# Antibody mutations against a YCII-related protein

A tryptophan, set among glycine-rich strands beside a helix bearing two glutamates, distinguished this site on the YCII-related domain-containing protein from an Intrasporangiaceae bacterium. The binder was an antibody Fv. Every structure here, and every gain, loss or tie, was computed rather than measured.

Target sequence: MPHYLLSVHHGDDNALPPGVDPESVYAAVEAFNQRLVEEGSMVFAGGLMPASTARLAHRGGEVTEGPKVQADEYMGGFWVVDVPDDQAALELAKAAVATGCSWAIEVRPFQAM

Starting design: VH: QVQLVQSGAEVKKPGSSVKVSCKASGGEFNNRVISWVRQAPGQGLEWMGWIIIFNGITNYAQKFQGRVIITADESSNTAYMELNSLKSEDTAVYYCAKIVFEGENIFSVGYARWFDIWGQGTMVTVSS VL: DIVLTQTPLSLPVSLGDQASISCRSSQSLLYSNGNNLLHWYLQKPGQSPKLLIYKASDRASGVPDRFSGSGSGTDFTLKISRVEAEDLGVYFCSQSLSISRFTFGAGTKLELK

Backbone model:
């Protein structure tokens, strides 16, 4: 089955959307992750350190600090899921949004290998 | 700072249902993760399930799947536990308890979690 | 399910004694982040359970330092350095390794000789 990236984007310091208790979001995300594992849809998932920890390796060997692009939001974490099609991936993304972890979940299919 | 207040004791006949309420107050937001745990007389504690009040997501212990329904009313910050098809073995004190989920972000490796605040308990007696 | 075995089931003491209660888990409670997801509760007669120790060794707010928790993996101990009358009751260990499978030990009754 094809793989999809479901990604979470946050503003500075990986802040959660306001108005939701962080502990409730943590519980909801853990329950969502458990669902993905039980359904066999989870490939892997992970959180990222803040964008301020990013480094850039340039042609010629130079390494500099900072994110590649200055933006209002940066990827803070992601799921890689194995599901039949776009519709299934979007249904999982809707469930991810319902956890309160982000205002939106970006869904992108992986290229075929 | 969170306070949990439960509904009063109930006496029920076998085959009937009971619905126990748990009202949460205190804290910065009126959203809680509320668990239900029961204790038969002279016995240990048995976890039944939990609910996230703000979005209604539930998780049930396998033993109670199909017999327990946990619901919430976010506007009153109240959780409910309904147990159907009551048997004499269901005679117990039913507690609600708040679950703490301790972590730094949504993808923390392993949230620590425990029951920190308990309601006063609701005695449910099932007898013919 | 993860089985928690407490010993002893009854612990008669005199005031001022040191008390020690064991909790053994059927599988490791040491999570990948280094947390031991084992907790201790005290239930005094006619009362609801009250948290004493979380994550094996951390005292809850307001719990006296005569209470200490230790252990890792499968073997855990709660110690009371000097038993006071207010410490009498039933002690339960609890594990929270899975958000869908919380379990409790059978309890240890701390009572006067």
């Amino acid at each position: 089955m094809p793989h999809y990236l479901l990604s979470v984007h946050h503003g500075d310091d990986n802040a959660l959307p306001p108005g939701v208790d962080p502990e409730s979001v943590y519980a909801a995300v853990e329950a969502f992750n458990q669902r993905l594992v039980e359904e066999g849809s989870m490939v892997f998932a992970g959180g990222l350190m803040p964008a301020s920890t990013a480094r850039l390796a340039h042609r010629g060997g130079e390494v500099t600090e900072g994110p590649k692009v200055q933006a209002d939001e940066y990827m803070g974490g992601f799921w890689v899921v194995d599901v039949p099609d776009d519709q299934a991936a979007l249904e999982l993304a809707k469930a991810a949004v319902a956890t309160g972890c982000s205002w939106a979940i970006e869904v992108r299919p992986f290229q075929a290998m | 700072q969170v306070q949990l207040v439960q509904s009063g004791a109930e006496v029920k006949k076998p085959g009937s249902s009971v619905k126990v309420s748990c009202k949460a107050s205190g804290g910065e937001f009126n959203n809680r993760v509320i668990s239900w745990v029961r204790q038969a007389p002279g016995q240990g504690l048995e976890w039944m399930g939990w609910i996230i009040i703000f979005n209604g997501i539930t998780n049930y212990a396998q033993k109670f799947q199909g017999r327990v329904i946990i619901t919430a009313d976010e506007s009153s910050n109240t959780a409910y536990m309904e147990l159907n098809s009551l048997k004499s073995e269901d005679t117990a004190v039913y507690y609600c308890a708040k679950i703490v989920f301790e972590g730094e972000n949504i993808f923390s490796v392993g949230y620590a979690r425990w029951f920190d605040i308990w309601g006063q308990g609701t005695m449910v007696t099932v007898s013919s | 399910d993860i089985v928690l075995t407490q010993t002893p089931l009854s612990l008669p003491v005199s005031l001022g004694d040191q008390a020690s209660i064991s909790c053994r888990s059927s599988q490791s409670l040491l999570y990948s982040n280094g947390n031991n997801l084992l907790h201790w509760y005290l239930q005094k007669p006619g009362q609801s359970p009250k948290l004493l120790i979380y994550k094996a060794s951390d005292r809850a707010s307001g719990v006296p330092d005569r209470f200490s928790g230790s252990g890792s993996g499968t073997d855990f101990t709660l110690k009371i350095s000097r038993v006071e009358a207010e410490d009498l009751g039933v002690y339960f260990c609890s594990q929270s390794l899975s958000i869908s499978r919380f379990t409790f030990g059978a309890g240890t009754k701390l009572e006067l000789k």

Antibody residues carry H: for the heavy chain or L: for the light chain, numbered sequentially along each, and target residues have no prefix. Each round modified the parent sequence, meaning the best design so far.

Initially, H:I106 and H:F107 of CDR-H3 reached the target's strands, while H:F101 and H:Y111 lay against the helix. H:K98 and H:R113 formed salt bridges with E23 and E30, respectively.

## Round 1

Mutating N to I at position H:105, Y to L at H:111 and R to Y at H:113, all in CDR-H3, sharply decreased predicted affinity. In the parent sequence, H:N105 grazed Y26, H:Y111 rested on Y26 and E30, and H:R113 paired with E30. The variant could not be placed reliably, so losing the charge pair was only a possible cause.

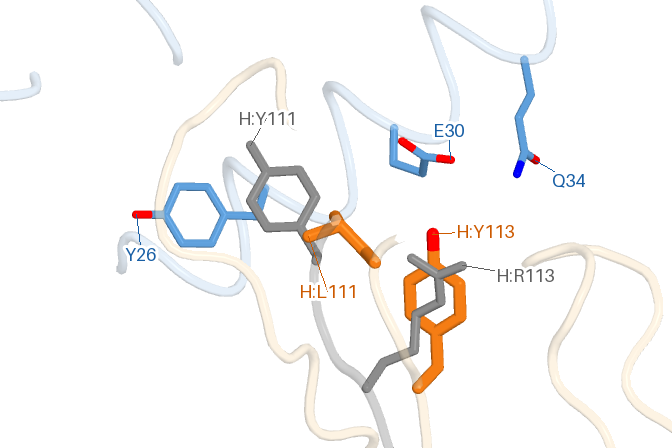
The mutations at H:111 (Y to L) and H:113 (R to Y), with old side chains gray, new ones orange and target Y26, E30 and Q34 blue. Throughout, dashed lines are the polar contacts of just the one model drawn; only those that persist from model to model count as bonds in the text.

## Round 2

Changing F to Y at position H:101, N to Y at H:105 and Y to D at H:111 left predicted affinity about level, and the parent sequence stayed. H:Y101 kept E23 and A27, added Y26 and E30, and hydrogen-bonded to E30. H:Y105 still only brushed Y26. However, H:D111 made no lasting contact, and the H:K98 salt bridge disappeared. Gains and losses may have cancelled.

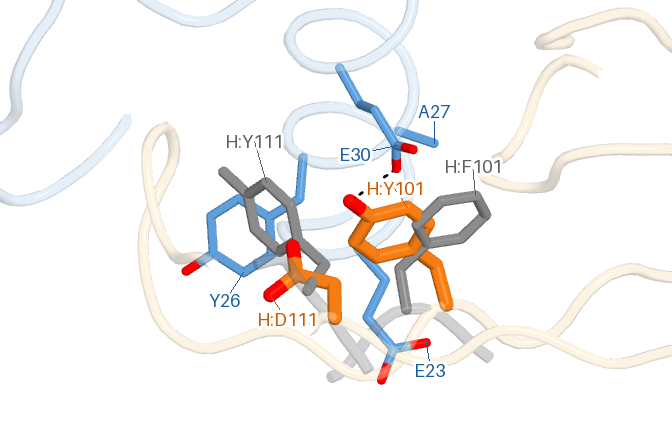
The mutations at H:101 (F to Y) and H:111 (Y to D), with target E23, Y26, A27 and E30.

## Round 3

A variant with I to K at position H:99, F to I at H:101 and R to K at H:113 greatly underperformed in silico. H:I99 had scarcely reached E23, whereas H:F101 had covered E23 and A27. No dependable complex emerged. Keeping a positive charge at H:113 was not enough in this combination.

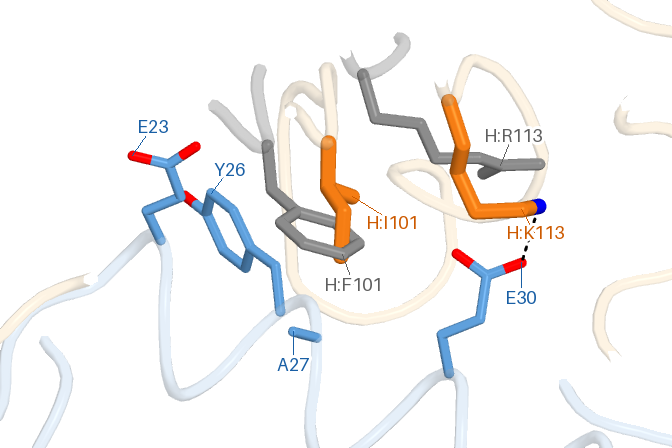
The mutations at H:101 (F to I) and H:113 (R to K), with target E23, Y26, A27 and E30.

## Round 4

Together, V to F at position H:33 in CDR-H1 and G to D at H:103 in CDR-H3 were expected to hurt severely. H:V33 had sat against S24, and H:G103 had skimmed Y26. A bulky ring might have crowded the helix, or losing glycine might have strained the loop, but the modelled arrangement was too uncertain to tell.

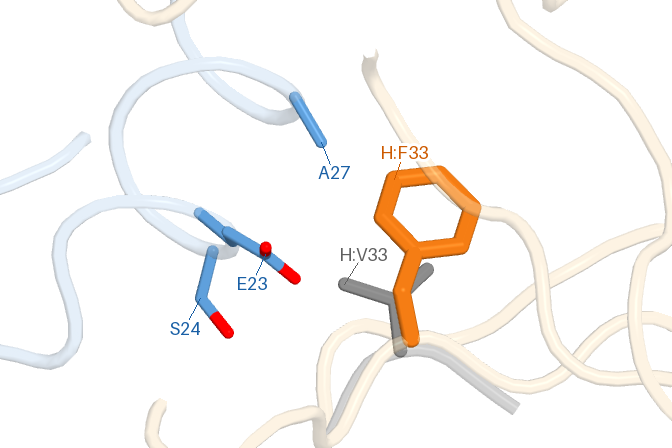
The mutation at H:33 (V to F), with target E23, S24 and A27.

## Round 5

With G to D at position H:103, Y to R at H:111 and R to Q at H:113, the antibody was predicted to bind far more weakly. Its new contacts could not be assigned. The mutations removed both the ring against Y26 and the original charge partner of E30, and an arginine at H:111 apparently could not compensate.

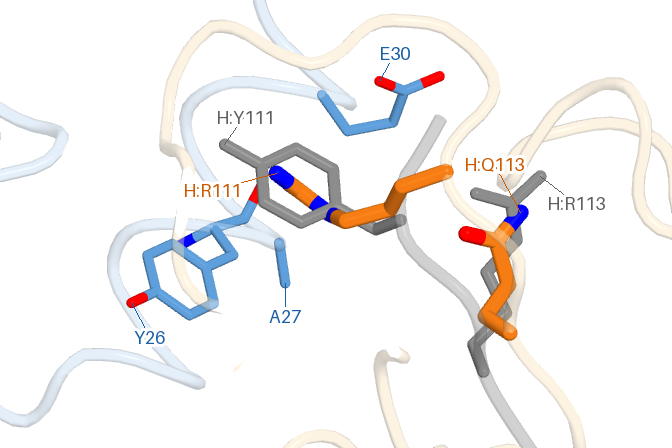
The mutations at H:111 (Y to R) and H:113 (R to Q), with target Y26, A27 and E30.

## Round 6

After F to P at position H:54 in CDR-H2, F to R at H:101 and N to T at H:105, predicted affinity decreased steeply. H:F54 had covered V20 and S24, close to H:F101 on the helix. Removing both rings plausibly cost too much packing, although there was no trustworthy pose to check.

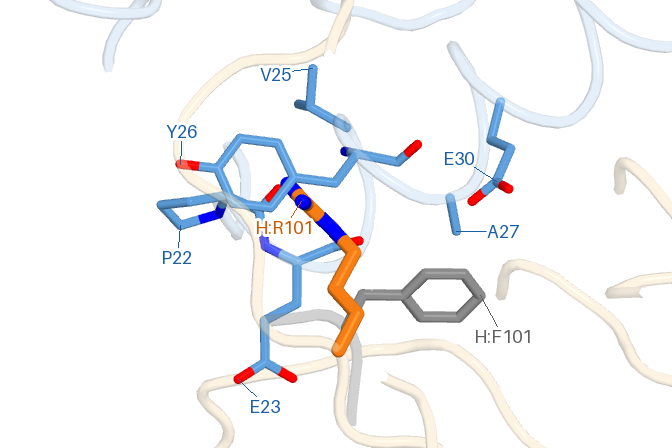
The mutation at H:101 (F to R), overlaid on the parent sequence's pose, with target E23, Y26, A27 and E30.

## Round 7

The combination of G to N at position H:103, F to Y at H:107 and I to P at L:99 in CDR-L3 underperformed by a wide margin in silico. H:F107 had nestled against V8, G46, G47, G77, F78 and W79, while L:I99 had met E30 and A31. The variant's placement was unresolved. A buried hydroxyl or a distorted loop could have been responsible.

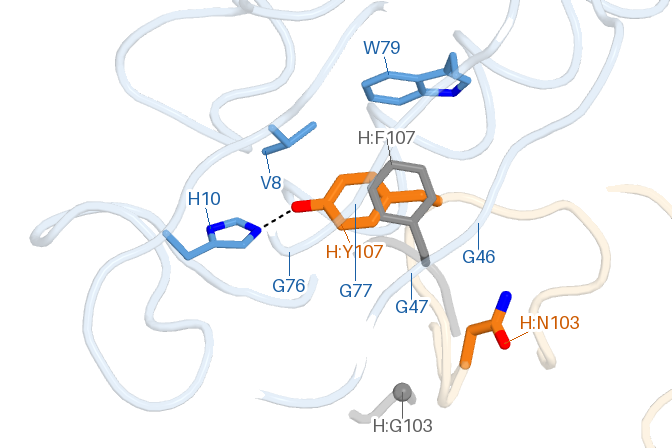
The mutations at H:107 (F to Y) and H:103 (G to N), with target V8, G46, G47, G77 and W79.

## Round 8

Mutating R to K at position H:32, V to I at H:33 and F to Y at H:101 increased predicted affinity, giving a new parent sequence. H:K32, like the arginine, only grazed S24. The larger H:I33 kept S24 and reached A27, and nearby H:N31 met D21.

H:Y101 again spread onto Y26 and hydrogen-bonded to E30, whose carboxylate suits a hydroxyl donor. Broader coverage of the helix probably outweighed the loss of the H:K98 salt bridge, though no mutation was tested alone.

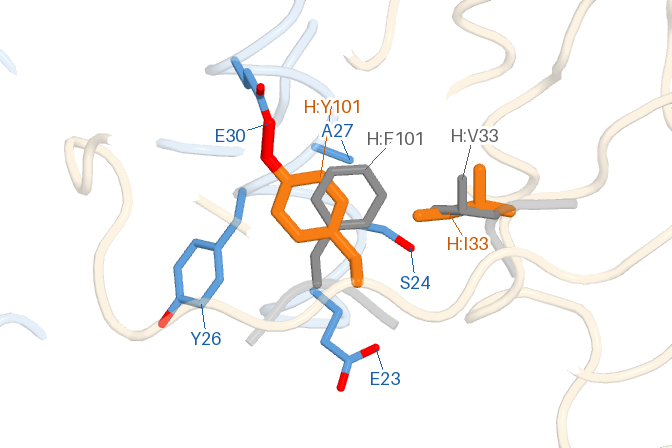
The mutations at H:101 (F to Y) and H:33 (V to I), with target E23, S24, Y26, A27 and E30.

## Round 9

A design with I to M at position H:57, Y to L at L:31 and R to N at L:101 outperformed the parent sequence in silico and replaced it. In CDR-H2, H:I57 had only brushed A28, A98 and T99, whereas the flexible methionine settled against A28. Neither light-chain position held a steady contact before or after, leaving their roles unexplained. Elsewhere, H:F54 gained T99 and L:I99 gained Q34, while H:I33 and H:I52 left S24, suggesting a small shift in seating.

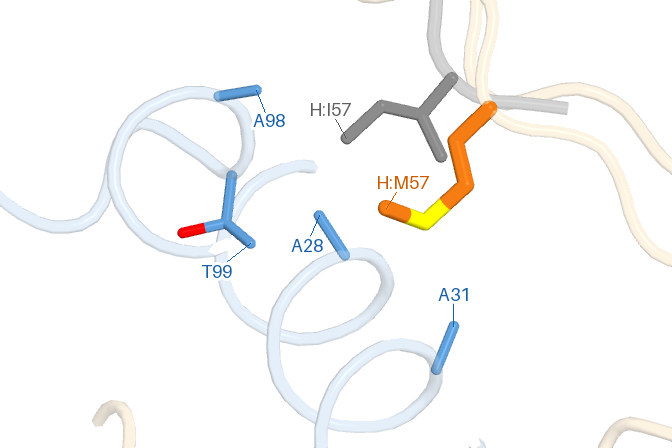
The mutation at H:57 (I to M), with target A28, A31, A98 and T99.

## Round 10

Changing V to I at position H:100, R to L at H:113 and I to Y at L:99 was expected to hurt greatly. H:V100 had hardly touched E23, while L:I99 had lain along E30, A31 and Q34. No reliable pose resulted. Leucine could not preserve the E30 salt bridge, and tyrosine may have been too large beside the helix.

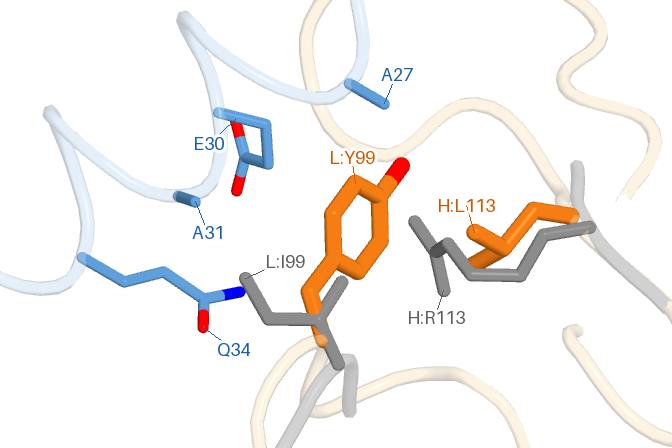
The mutations at L:99 (I to Y) and H:113 (R to L), with target A27, E30, A31 and Q34.

## Round 11

With I to V at position H:106, Y to N at H:111 and S to N at L:100, the antibody was predicted to bind more weakly. The shorter H:V106 kept Y26 and met V29 but lost V8, L16 and C101. H:N111 gave up Y26 and barely reached E30, and L:N100 lacked serine's hydrogen bond to Q34. Any of these losses could have contributed.

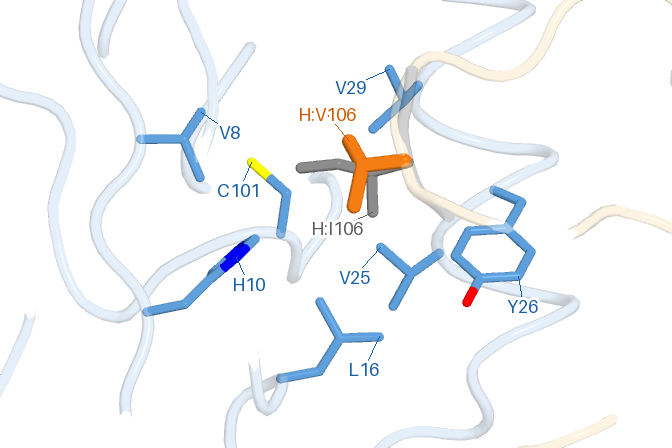
The mutation at H:106 (I to V), with target V8, L16, Y26, V29 and C101.

## Round 12

The pair Y to W at position H:101 and G to D at H:110 was expected to help, and both entered the parent sequence. H:W101 retained the backbone hydrogen bond to E23 and packing against E23, Y26 and A27. It no longer packed against E30 but still hydrogen-bonded to it, presumably through the indole NH. Position H:110 had no stable contact either way. H:I33 and H:I52 regained S24, so the fit may have improved, but the contacts explained the gain only partly.

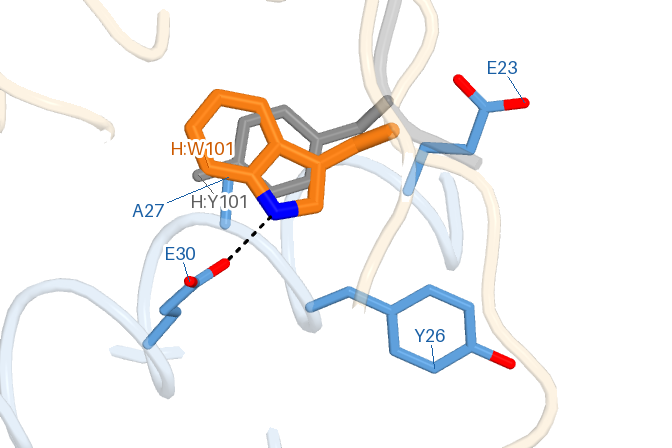
The mutation at H:101 (Y to W), with target E23, Y26, A27 and E30.

## Round 13

Mutating N to I at position H:105 and F to Y at H:107 decreased predicted affinity. H:I105 lost a marginal contact with Y26. H:Y107 gained V29 but left A45 and F78, while H:I106 lost V8 and H:E104 lost its backbone hydrogen bond to Y26. The added hydroxyl may have fitted this largely nonpolar surface poorly and displaced the loop.

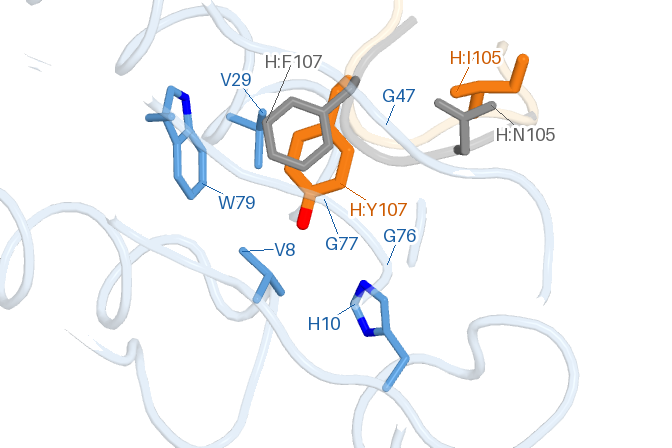
The mutations at H:107 (F to Y) and H:105 (N to I), with target V8, V29, G47, G77 and W79.

## Round 14

A variant with I to R at position H:33 and R to N at H:113 underperformed heavily in silico. H:I33 had packed against E23, S24 and A27. H:R33 left A27 but formed salt bridges with D21 and E23 and a hydrogen bond to S24. Meanwhile, H:N113 only grazed E30, and H:I52 lost S24. The new polar contacts seemingly could not repay the lost packing and E30 salt bridge.

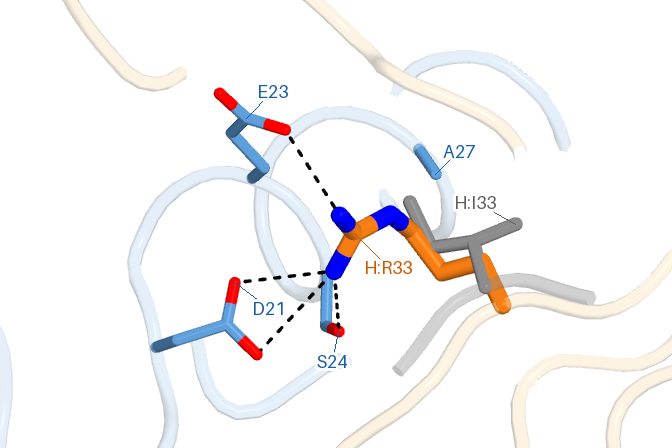
The mutation at H:33 (I to R), with target D21, E23, S24 and A27.

## Final design

The round 12 design, carrying the mutations from rounds 8, 9 and 12, was the best overall and far outperformed the start in silico.

Final sequence: VH: QVQLVQSGAEVKKPGSSVKVSCKASGGEFNNKIISWVRQAPGQGLEWMGWIIIFNGMTNYAQKFQGRVIITADESSNTAYMELNSLKSEDTAVYYCAKIVWEGENIFSVDYARWFDIWGQGTMVTVSS VL: DIVLTQTPLSLPVSLGDQASISCRSSQSLLLSNGNNLLHWYLQKPGQSPKLLIYKASDRASGVPDRFSGSGSGTDFTLKISRVEAEDLGVYFCSQSLSISNFTFGAGTKLELK

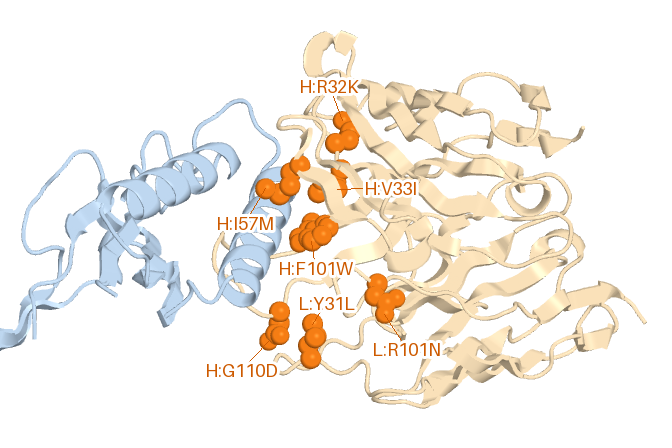
The whole final complex, with the target pale blue, the binder pale orange and side chains that differ from the start as orange spheres.

## What the target wanted

At the strands and neighbouring loops, the predictions favored nonpolar side chains: phenylalanine at H:107 against the glycines and W79, and isoleucine at H:106 reaching V8, L16 and C101.

Along the helix, they favored an aromatic hydrogen-bond donor at H:101, tyrosine at H:111 and arginine at H:113, all converging on E30. Aliphatic side chains at H:33, H:52, H:57 and L:99, the H:F54 ring and the hydrogen bond from L:S100 to Q34 completed the interface.

The H:K98 salt bridge to E23 appeared dispensable, whereas every variant replacing H:R113 fared far worse. Because mutations always came in groups, these preferences remained inferences. On that evidence, the predictions argued against replacing H:R113 or H:G103, removing the ring at H:101, shortening H:I106 or adding a hydroxyl at H:107.